# Fitting a nanobody to a lipocalin-like domain

How does one binder satisfy a surface that mixes greasy side chains with polar and charged ones? Burying hydrocarbon is usually rewarding, but a polar group stripped of water needs a partner. That is the problem posed by this site on a lipocalin-like domain-containing protein from Hoylesella marshii. Every structure and effect here is computed, and none has been confirmed by experiment.

Here is the target: MWHLEHIDTLATGGTCSLAKQRLFWSFQGRLLDLSDKDNNHRHCLARFLHQEDSLKLHSPYEYDREHGDKPLTAPTLLIPYGIGSLQEGFRVESLSSSKLILRSKHLQLRLRKF

And here is the starting nanobody: QVQLVESGGRLVQTGGSLRLSCAASGDISRIYIMGWFRQAPGKEREFVAAIQVKPDIQYYADSVAGRFTISRDNAKNTVALQMNSLKPEDTAIYYCAAYALRGRGRYEEYWGQGTQVTVSS

The predicted pose of the binder on its target:
Amino acid sequence: MWHLEHIDTLATGGTCSLAKQRLFWSFQGRLLDLSDKDNNHRHCLARFLHQEDSLKLHSPYEYDREHGDKPLTAPTLLIPYGIGSLQEGFRVESLSSSKLILRSKHLQLRLRKF
Amino acid sequence: QVQLVESGGRLVQTGGSLRLSCAASGDISRIYIMGWFRQAPGKEREFVAAIQVKPDIQYYADSVAGRFTISRDNAKNTVALQMNSLKPEDTAIYYCAAYALRGRGRYEEYWGQGTQVTVSS
């Protein structure tokens, strides 16, 4: 389980700390679980493919126990987790036992092993 | 409650530019994303662009990336969509949207009434 701690905006060089939020990325089989332990943001799932320094996400769903899972048609529920597209690509800039750094077209995400 | 009012839609020629504006009022402190969607006649509403309030990050659909720019003016509680290099396929009603947090995994969606953009050949 990876804590999303920072989002860096590549075009401006700006950074935002998410350390006070409890947003997590968890890789389980072929699914990425996106969860908020404070239940502020929606629980989402996506399929992922990790090959060398590439991480691709696709087929995202909103988890909804009451009404069943709903495929997402816009990235708006994913944005709080640092994901801006329904088919999103990241370069894995760093992966260690404690840190994960991902770079998309516009953002750098810094995650820490929880 | 949040109220959204769009403006700026009109007829323009292919290759032209247009700026849409959306003013938000009411209980705006809970808004964390504002954005634009569009709907052409007989088609489903589709995502165009969004701006996250904090951090201030912009997101675009692939079909408009590089041509459209979303921006936000916190002092005026407005969001704008600058639309350049317009094509006939950009013809649609453009809707402003806002997303507010309610906690417990719930959110509220607010929508304006829309503004018509028509791009002629």

We number each chain sequentially, without an antibody scheme. Mutations are always in the nanobody, and the residues they touch belong to the target. Each step is compared with the working design, the best so far.

## CDR1 and CDR3 along the target's loops

We begin with threonine in place of Tyr32, asparagine in place of Leu101 and leucine in place of Tyr107. Tyr32 rests on the target's His41 and Pro80, Leu101 on His41, and Tyr107 on Arg42 and Leu77. Predicted affinity decreases. Leu107 keeps both partners, but Thr32 has none and Asn101 moves to Asn40. Uncovering His41 may be the cost, though we cannot separate the mutations.

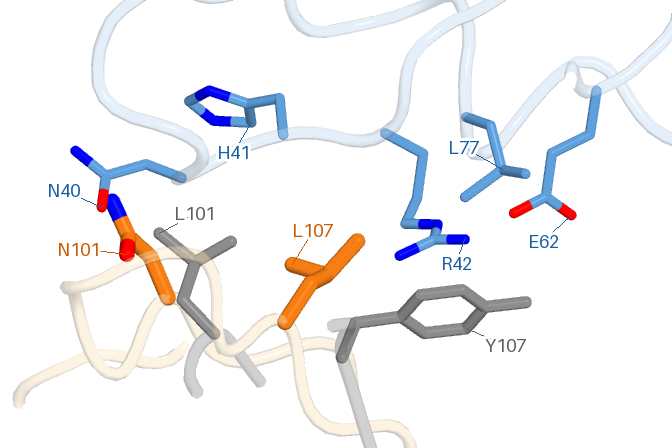
Leucine in place of Tyr107 and asparagine in place of Leu101 near the target's Asn40, His41, Arg42 and Leu77, with old side chains gray, new ones orange and target residues blue. In every panel, a dashed line is a polar contact in that particular model; a bond that most other predictions lack is treated as absent in the text.

Next comes arginine in place of Ile33, a CDR1 residue lying against the target's Thr76 and Ile79. Predicted binding is far weaker. No reliable pose emerges, plausibly because a long, charged side chain suits this largely nonpolar spot poorly.

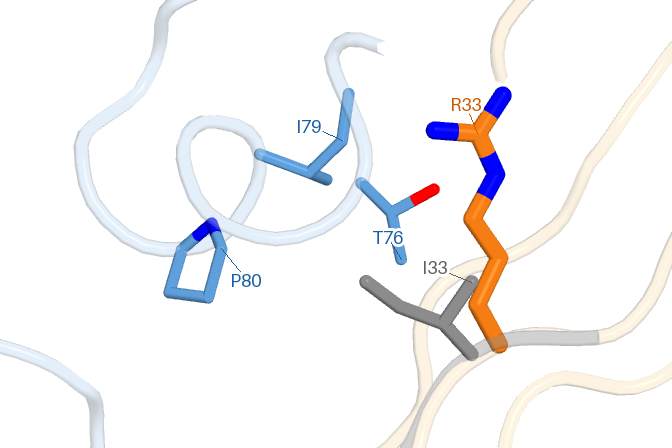
Arginine in place of Ile33, with the target's Thr76, Ile79 and Pro80.

Now take glycine in place of Arg104, whose backbone hydrogen-bonds to that of the target's Asn39. Predicted affinity is essentially unchanged. Gly104 has no lasting contact, so both the bond and the side chain seem dispensable. We keep the working design.

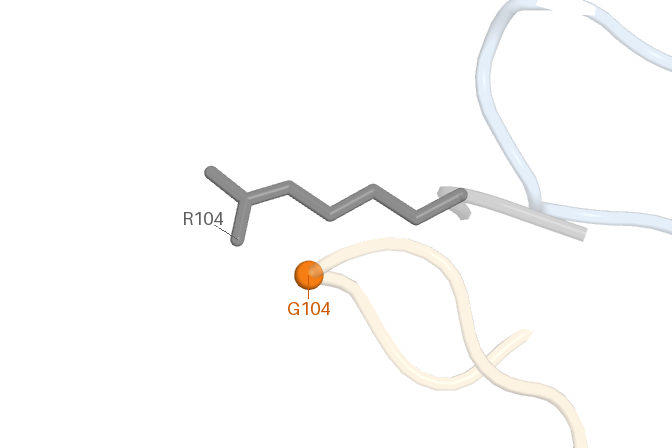
Glycine in place of Arg104, with the old binder overlaid on the new pose and no target residue near enough to draw.

We try leucine in place of Gln52, phenylalanine in place of Leu101 and proline in place of Gly103. The old residues meet the target's Ile79, meet His41, and graze Asn39 and Asn40, respectively. The calculation disfavors the set. Leu52 adds Pro80 and Phe101 adds Asn40, while Pro103 loses touch and Arg104 loses its backbone bond. Proline might constrain the loop awkwardly, but its role is not isolated.

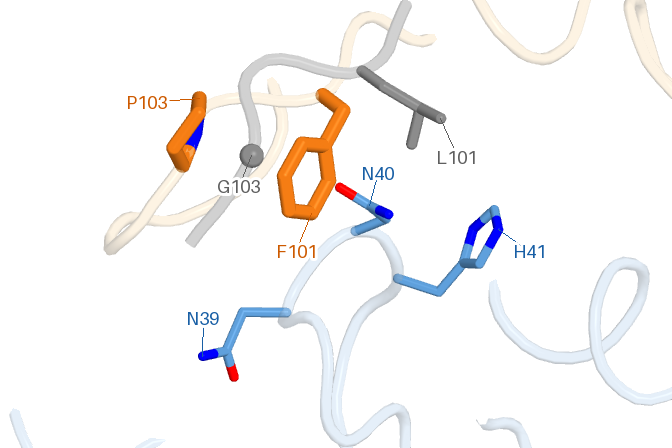
Phenylalanine in place of Leu101 and proline in place of Gly103, with the target's Asn39, Asn40 and His41.

What about serine in place of Ile33, the partner of Thr76 and Ile79? This is expected to hurt badly. Ser33 holds neither, suggesting that a small polar group leaves the patch uncovered.

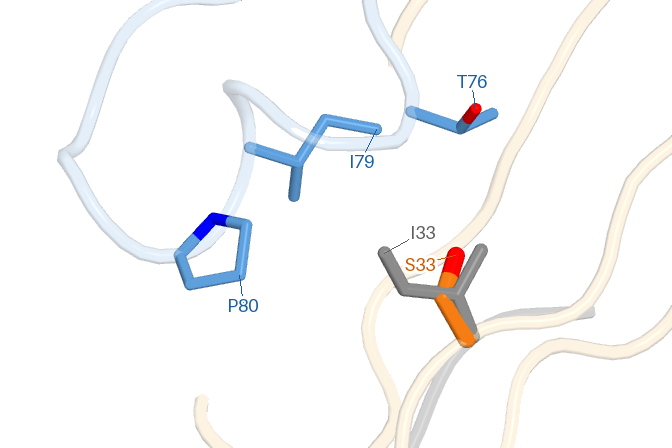
Serine in place of Ile33, beside the target's Thr76, Ile79 and Pro80.

Asparagine in place of Ile33 brings an amide to the same two target residues. Predicted affinity decreases sharply, and the pose is uncertain. Asparagine is nearer isoleucine in size, so polarity probably matters as well as bulk.

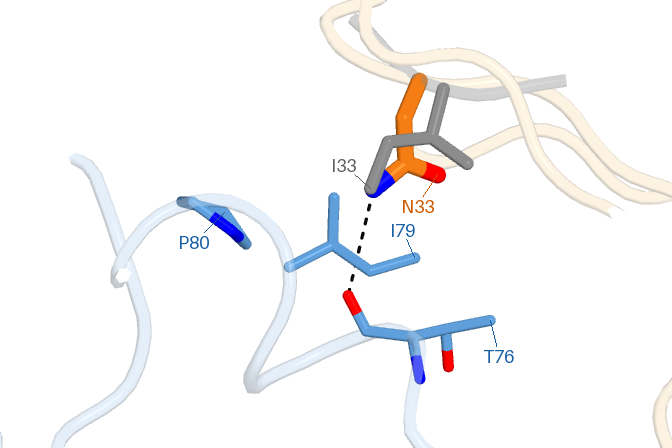
Asparagine in place of Ile33, near the target's Thr76, Ile79 and Pro80.

In CDR3 we put aspartate in place of Glu108, which has no persistent partner. Predicted binding is stronger, and this becomes the working design. Asp108 has no persistent partner either, so the contacts do not explain the gain.

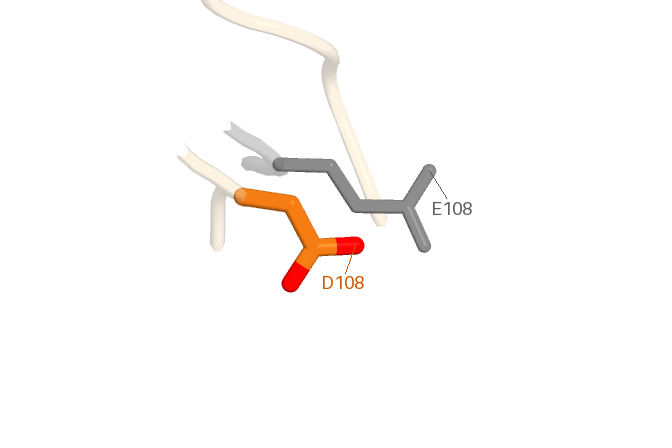
Aspartate in place of Glu108, with no target residue near enough to draw.

## CDR2 at the strands, CDR3 at Asn40 and Arg42

This step combines phenylalanine in place of Ile57, phenylalanine in place of Leu101 and leucine in place of Arg102. Ile57 sits on the target's Ile7 and Leu107, Leu101 now spans Asn40 and His41, and Arg102 has no regular contact. The trio is predicted to diminish binding greatly. Phe57 trades Ile7 for Thr9 and His106, while the other positions gain no partners. The ring at 57 may fit poorly, but this step alone cannot tell us.

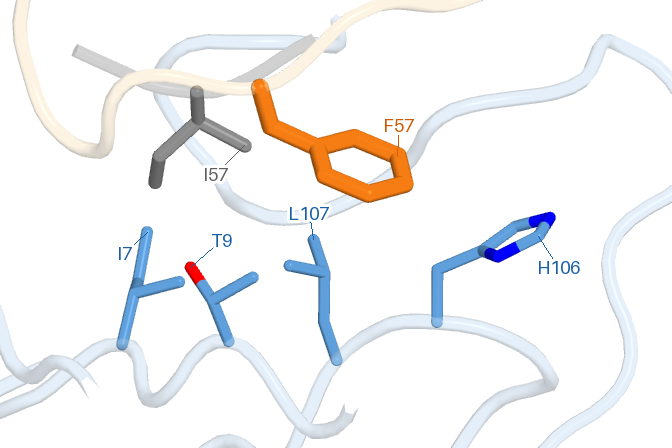
Phenylalanine in place of Ile57, with the target's Ile7, Thr9, His106 and Leu107.

Consider phenylalanine in place of Leu101 by itself, where leucine touches Asn40 and His41. This is predicted to boost binding, so we carry it forward with Asp108. The partners stay the same, but a flat ring probably covers the amide and imidazole better. Elsewhere, the binder's Ile57 reaches Cys16 and its Tyr107 gains a hydrogen bond to Glu62. The earlier losses involving Phe101 therefore likely arose from its companions.

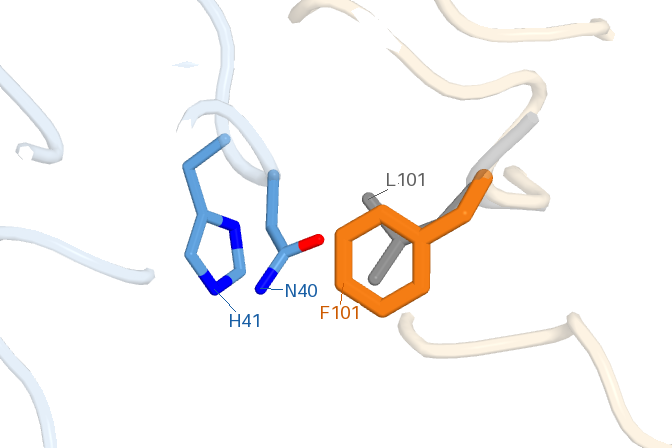
Phenylalanine in place of Leu101, beside the target's Asn40 and His41.

We move to phenylalanine in place of Tyr32, alanine in place of Val53 and serine in place of Phe101. Tyr32 touches the target's His41, Val53 nothing consistently, and Phe101 both Asn40 and His41. The calculation strongly disfavors them. Phe32 retains His41 and Ala53 remains unengaged, but Ser101 only brushes Asn40, and Tyr107 loses its bond to Glu62. Losing the ring at 101 is a plausible, unproven cause.

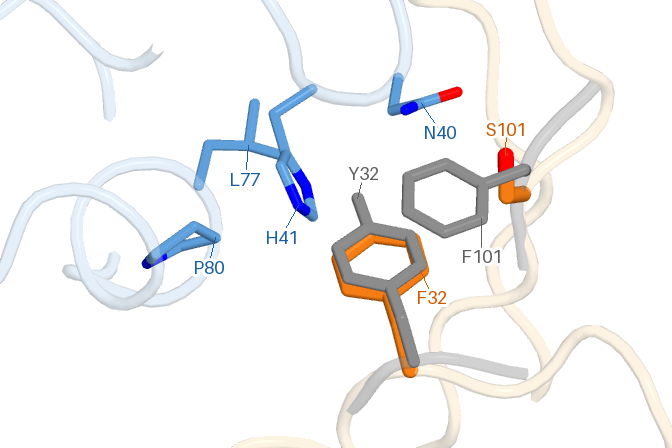
Phenylalanine in place of Tyr32 and serine in place of Phe101, with the target's Asn40, His41, Leu77 and Pro80.

Phenylalanine in place of Tyr107 removes one hydroxyl from a residue that lies against the target's Arg42, Glu62 and Leu77 and hydrogen-bonds to Glu62. Predicted affinity decreases steeply. The ring keeps Arg42 and Leu77 but loses Glu62, and CDR2 contacts rearrange. The hydroxyl may help steady this particular pose.

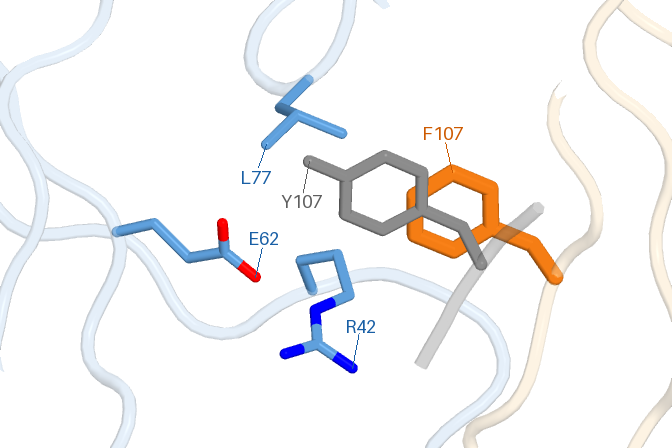
Phenylalanine in place of Tyr107, with the target's Arg42, Glu62 and Leu77.

Now we isolate phenylalanine in place of Ile57, which currently touches Ile7 and Cys16. Predicted binding is much weaker. Both partners remain, yet the binder's Tyr107 loses its bond to Glu62. Perhaps the larger side chain, in this orientation, disturbs how the nanobody sits.

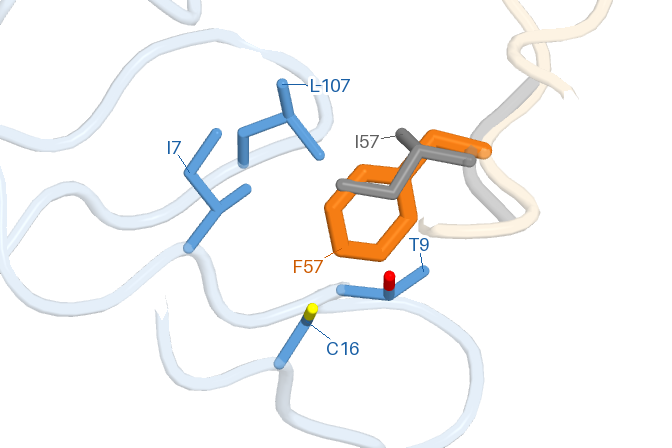
Phenylalanine in place of Ile57, among the target's Ile7, Thr9, Cys16 and Leu107.

## Around Thr76 and Ile79

Here is serine in place of Tyr99, whose ring lies on the target's Thr76 and Leu77. It is expected to hurt considerably. Ser99 hydrogen-bonds to Thr76 and still touches Leu77, but the pose shifts, parting Gln52 from Ile79, Tyr59 from Gly84 and Phe101 from His41. The ring apparently props up contacts beyond its own.

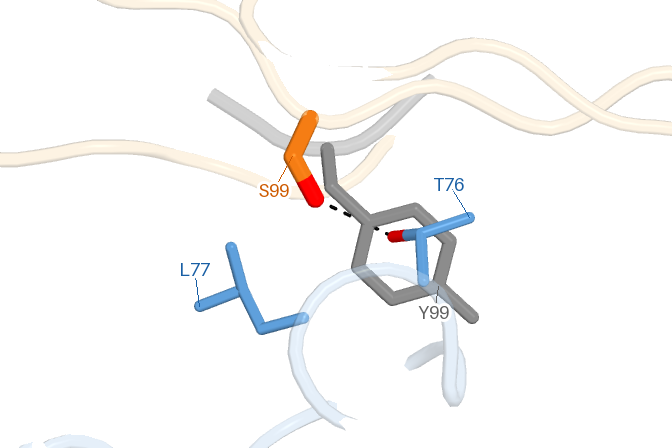
Serine in place of Tyr99 near the target's Thr76 and Leu77, with the old binder overlaid on the new pose.

Valine in place of Ile33 trims one carbon from a side chain now touching Thr76, Ile79 and Pro80. Predicted affinity decreases greatly. Val33 scarcely reaches Ile79, and new Thr76 contacts from the binder's Phe37 and Tyr99 do not compensate. In this pose, length seems to matter along with hydrophobicity.

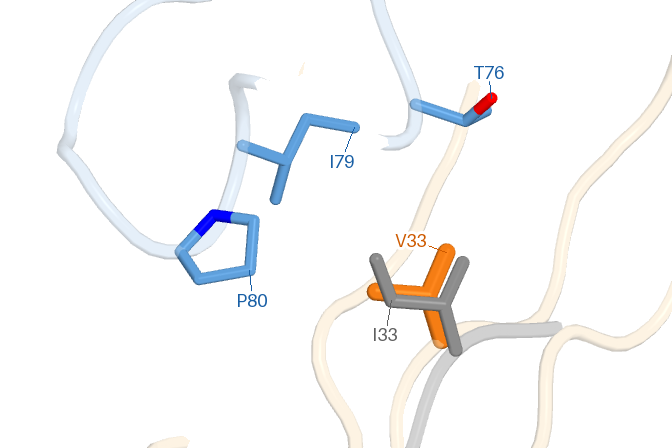
Valine in place of Ile33, with the target's Thr76, Ile79 and Pro80.

Then come arginine in place of Tyr59, aspartate in place of Tyr99 and arginine in place of Phe101. Tyr59 covers the target's Ile79, Gly84 and Leu107 and hydrogen-bonds to Ile79's backbone; Tyr99 covers Thr76 and Leu77; Phe101 covers Asn40 and His41. Together they are predicted to diminish binding severely. Asp99 forms a salt bridge with Arg42 and Arg101 bonds to Asn40's backbone, while Arg59 keeps only its packing on Ile79. The new polar links probably cannot repay the lost aromatic packing.

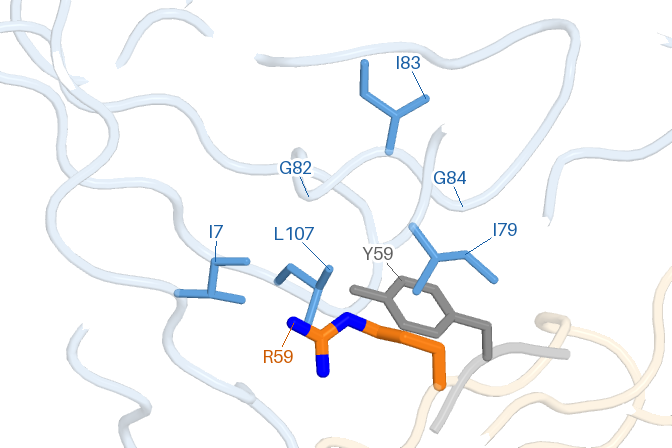
Arginine in place of Tyr59, with the target's Ile7, Ile79, Gly84 and Leu107.

We now combine valine in place of Ile33, phenylalanine in place of Ile57 and aspartate in place of Tyr107. Ile33 touches the target's Thr76, Ile79 and Pro80, Ile57 touches Ile7 and Cys16, and Tyr107 meets Arg42 and Leu77 while bonding to Glu62. The calculation favors the combination, and we adopt it. The pose shifts: Val33 rests on Ile79, Phe57 lies against Thr9, His106 and Leu107, and the binder's framework residues Phe37 and Phe47 gain Thr76. Asp107 has no stable contact. Two of these mutations are costly alone, so removing the tyrosine may permit a placement that suits them, but aspartate is never tested by itself.

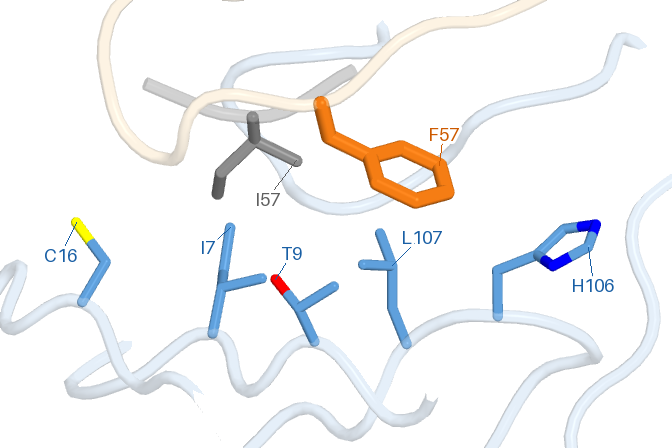
Phenylalanine in place of Ile57, with the target's Ile7, Thr9, Cys16, His106 and Leu107.

## The whole interface

The best design carries Val33, Phe57, Phe101, Asp107 and Asp108. Its predicted binding is far stronger than the starting nanobody's, and its interface is modelled with confidence.

Its sequence is: QVQLVESGGRLVQTGGSLRLSCAASGDISRIYVMGWFRQAPGKEREFVAAIQVKPDFQYYADSVAGRFTISRDNAKNTVALQMNSLKPEDTAIYYCAAYAFRGRGRDDEYWGQGTQVTVSS

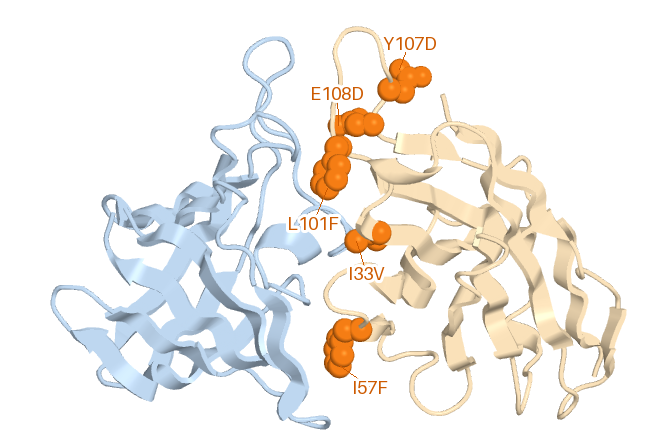
The final complex, with the target pale blue, the binder pale orange and side chains that differ from the start as orange spheres.

So what does this target want? The predictions favor nonpolar and aromatic cover from its Ala74 to Pro80, supplied by the binder's Phe37, Phe47, Tyr59, Tyr99 and an aliphatic residue at 33. They favor an aromatic ring at 101 against the target's Asn40 and His41, and a hydrophobic residue at 57 against the strands. Charge fits around the target's Arg42, which in the final model forms salt bridges with the binder's Asp108 and Glu109, while the binder's Arg102 hydrogen-bonds to Asn39 and Asn40.

The predictions argue against polar or charged residues at 33, and against trading the rings at 99 and 101 for small or charged groups. Positions 33, 57 and 107 are best judged together: the calculation favors isoleucine, isoleucine and tyrosine over the single changes tried there, yet favors valine, phenylalanine and aspartate as a set.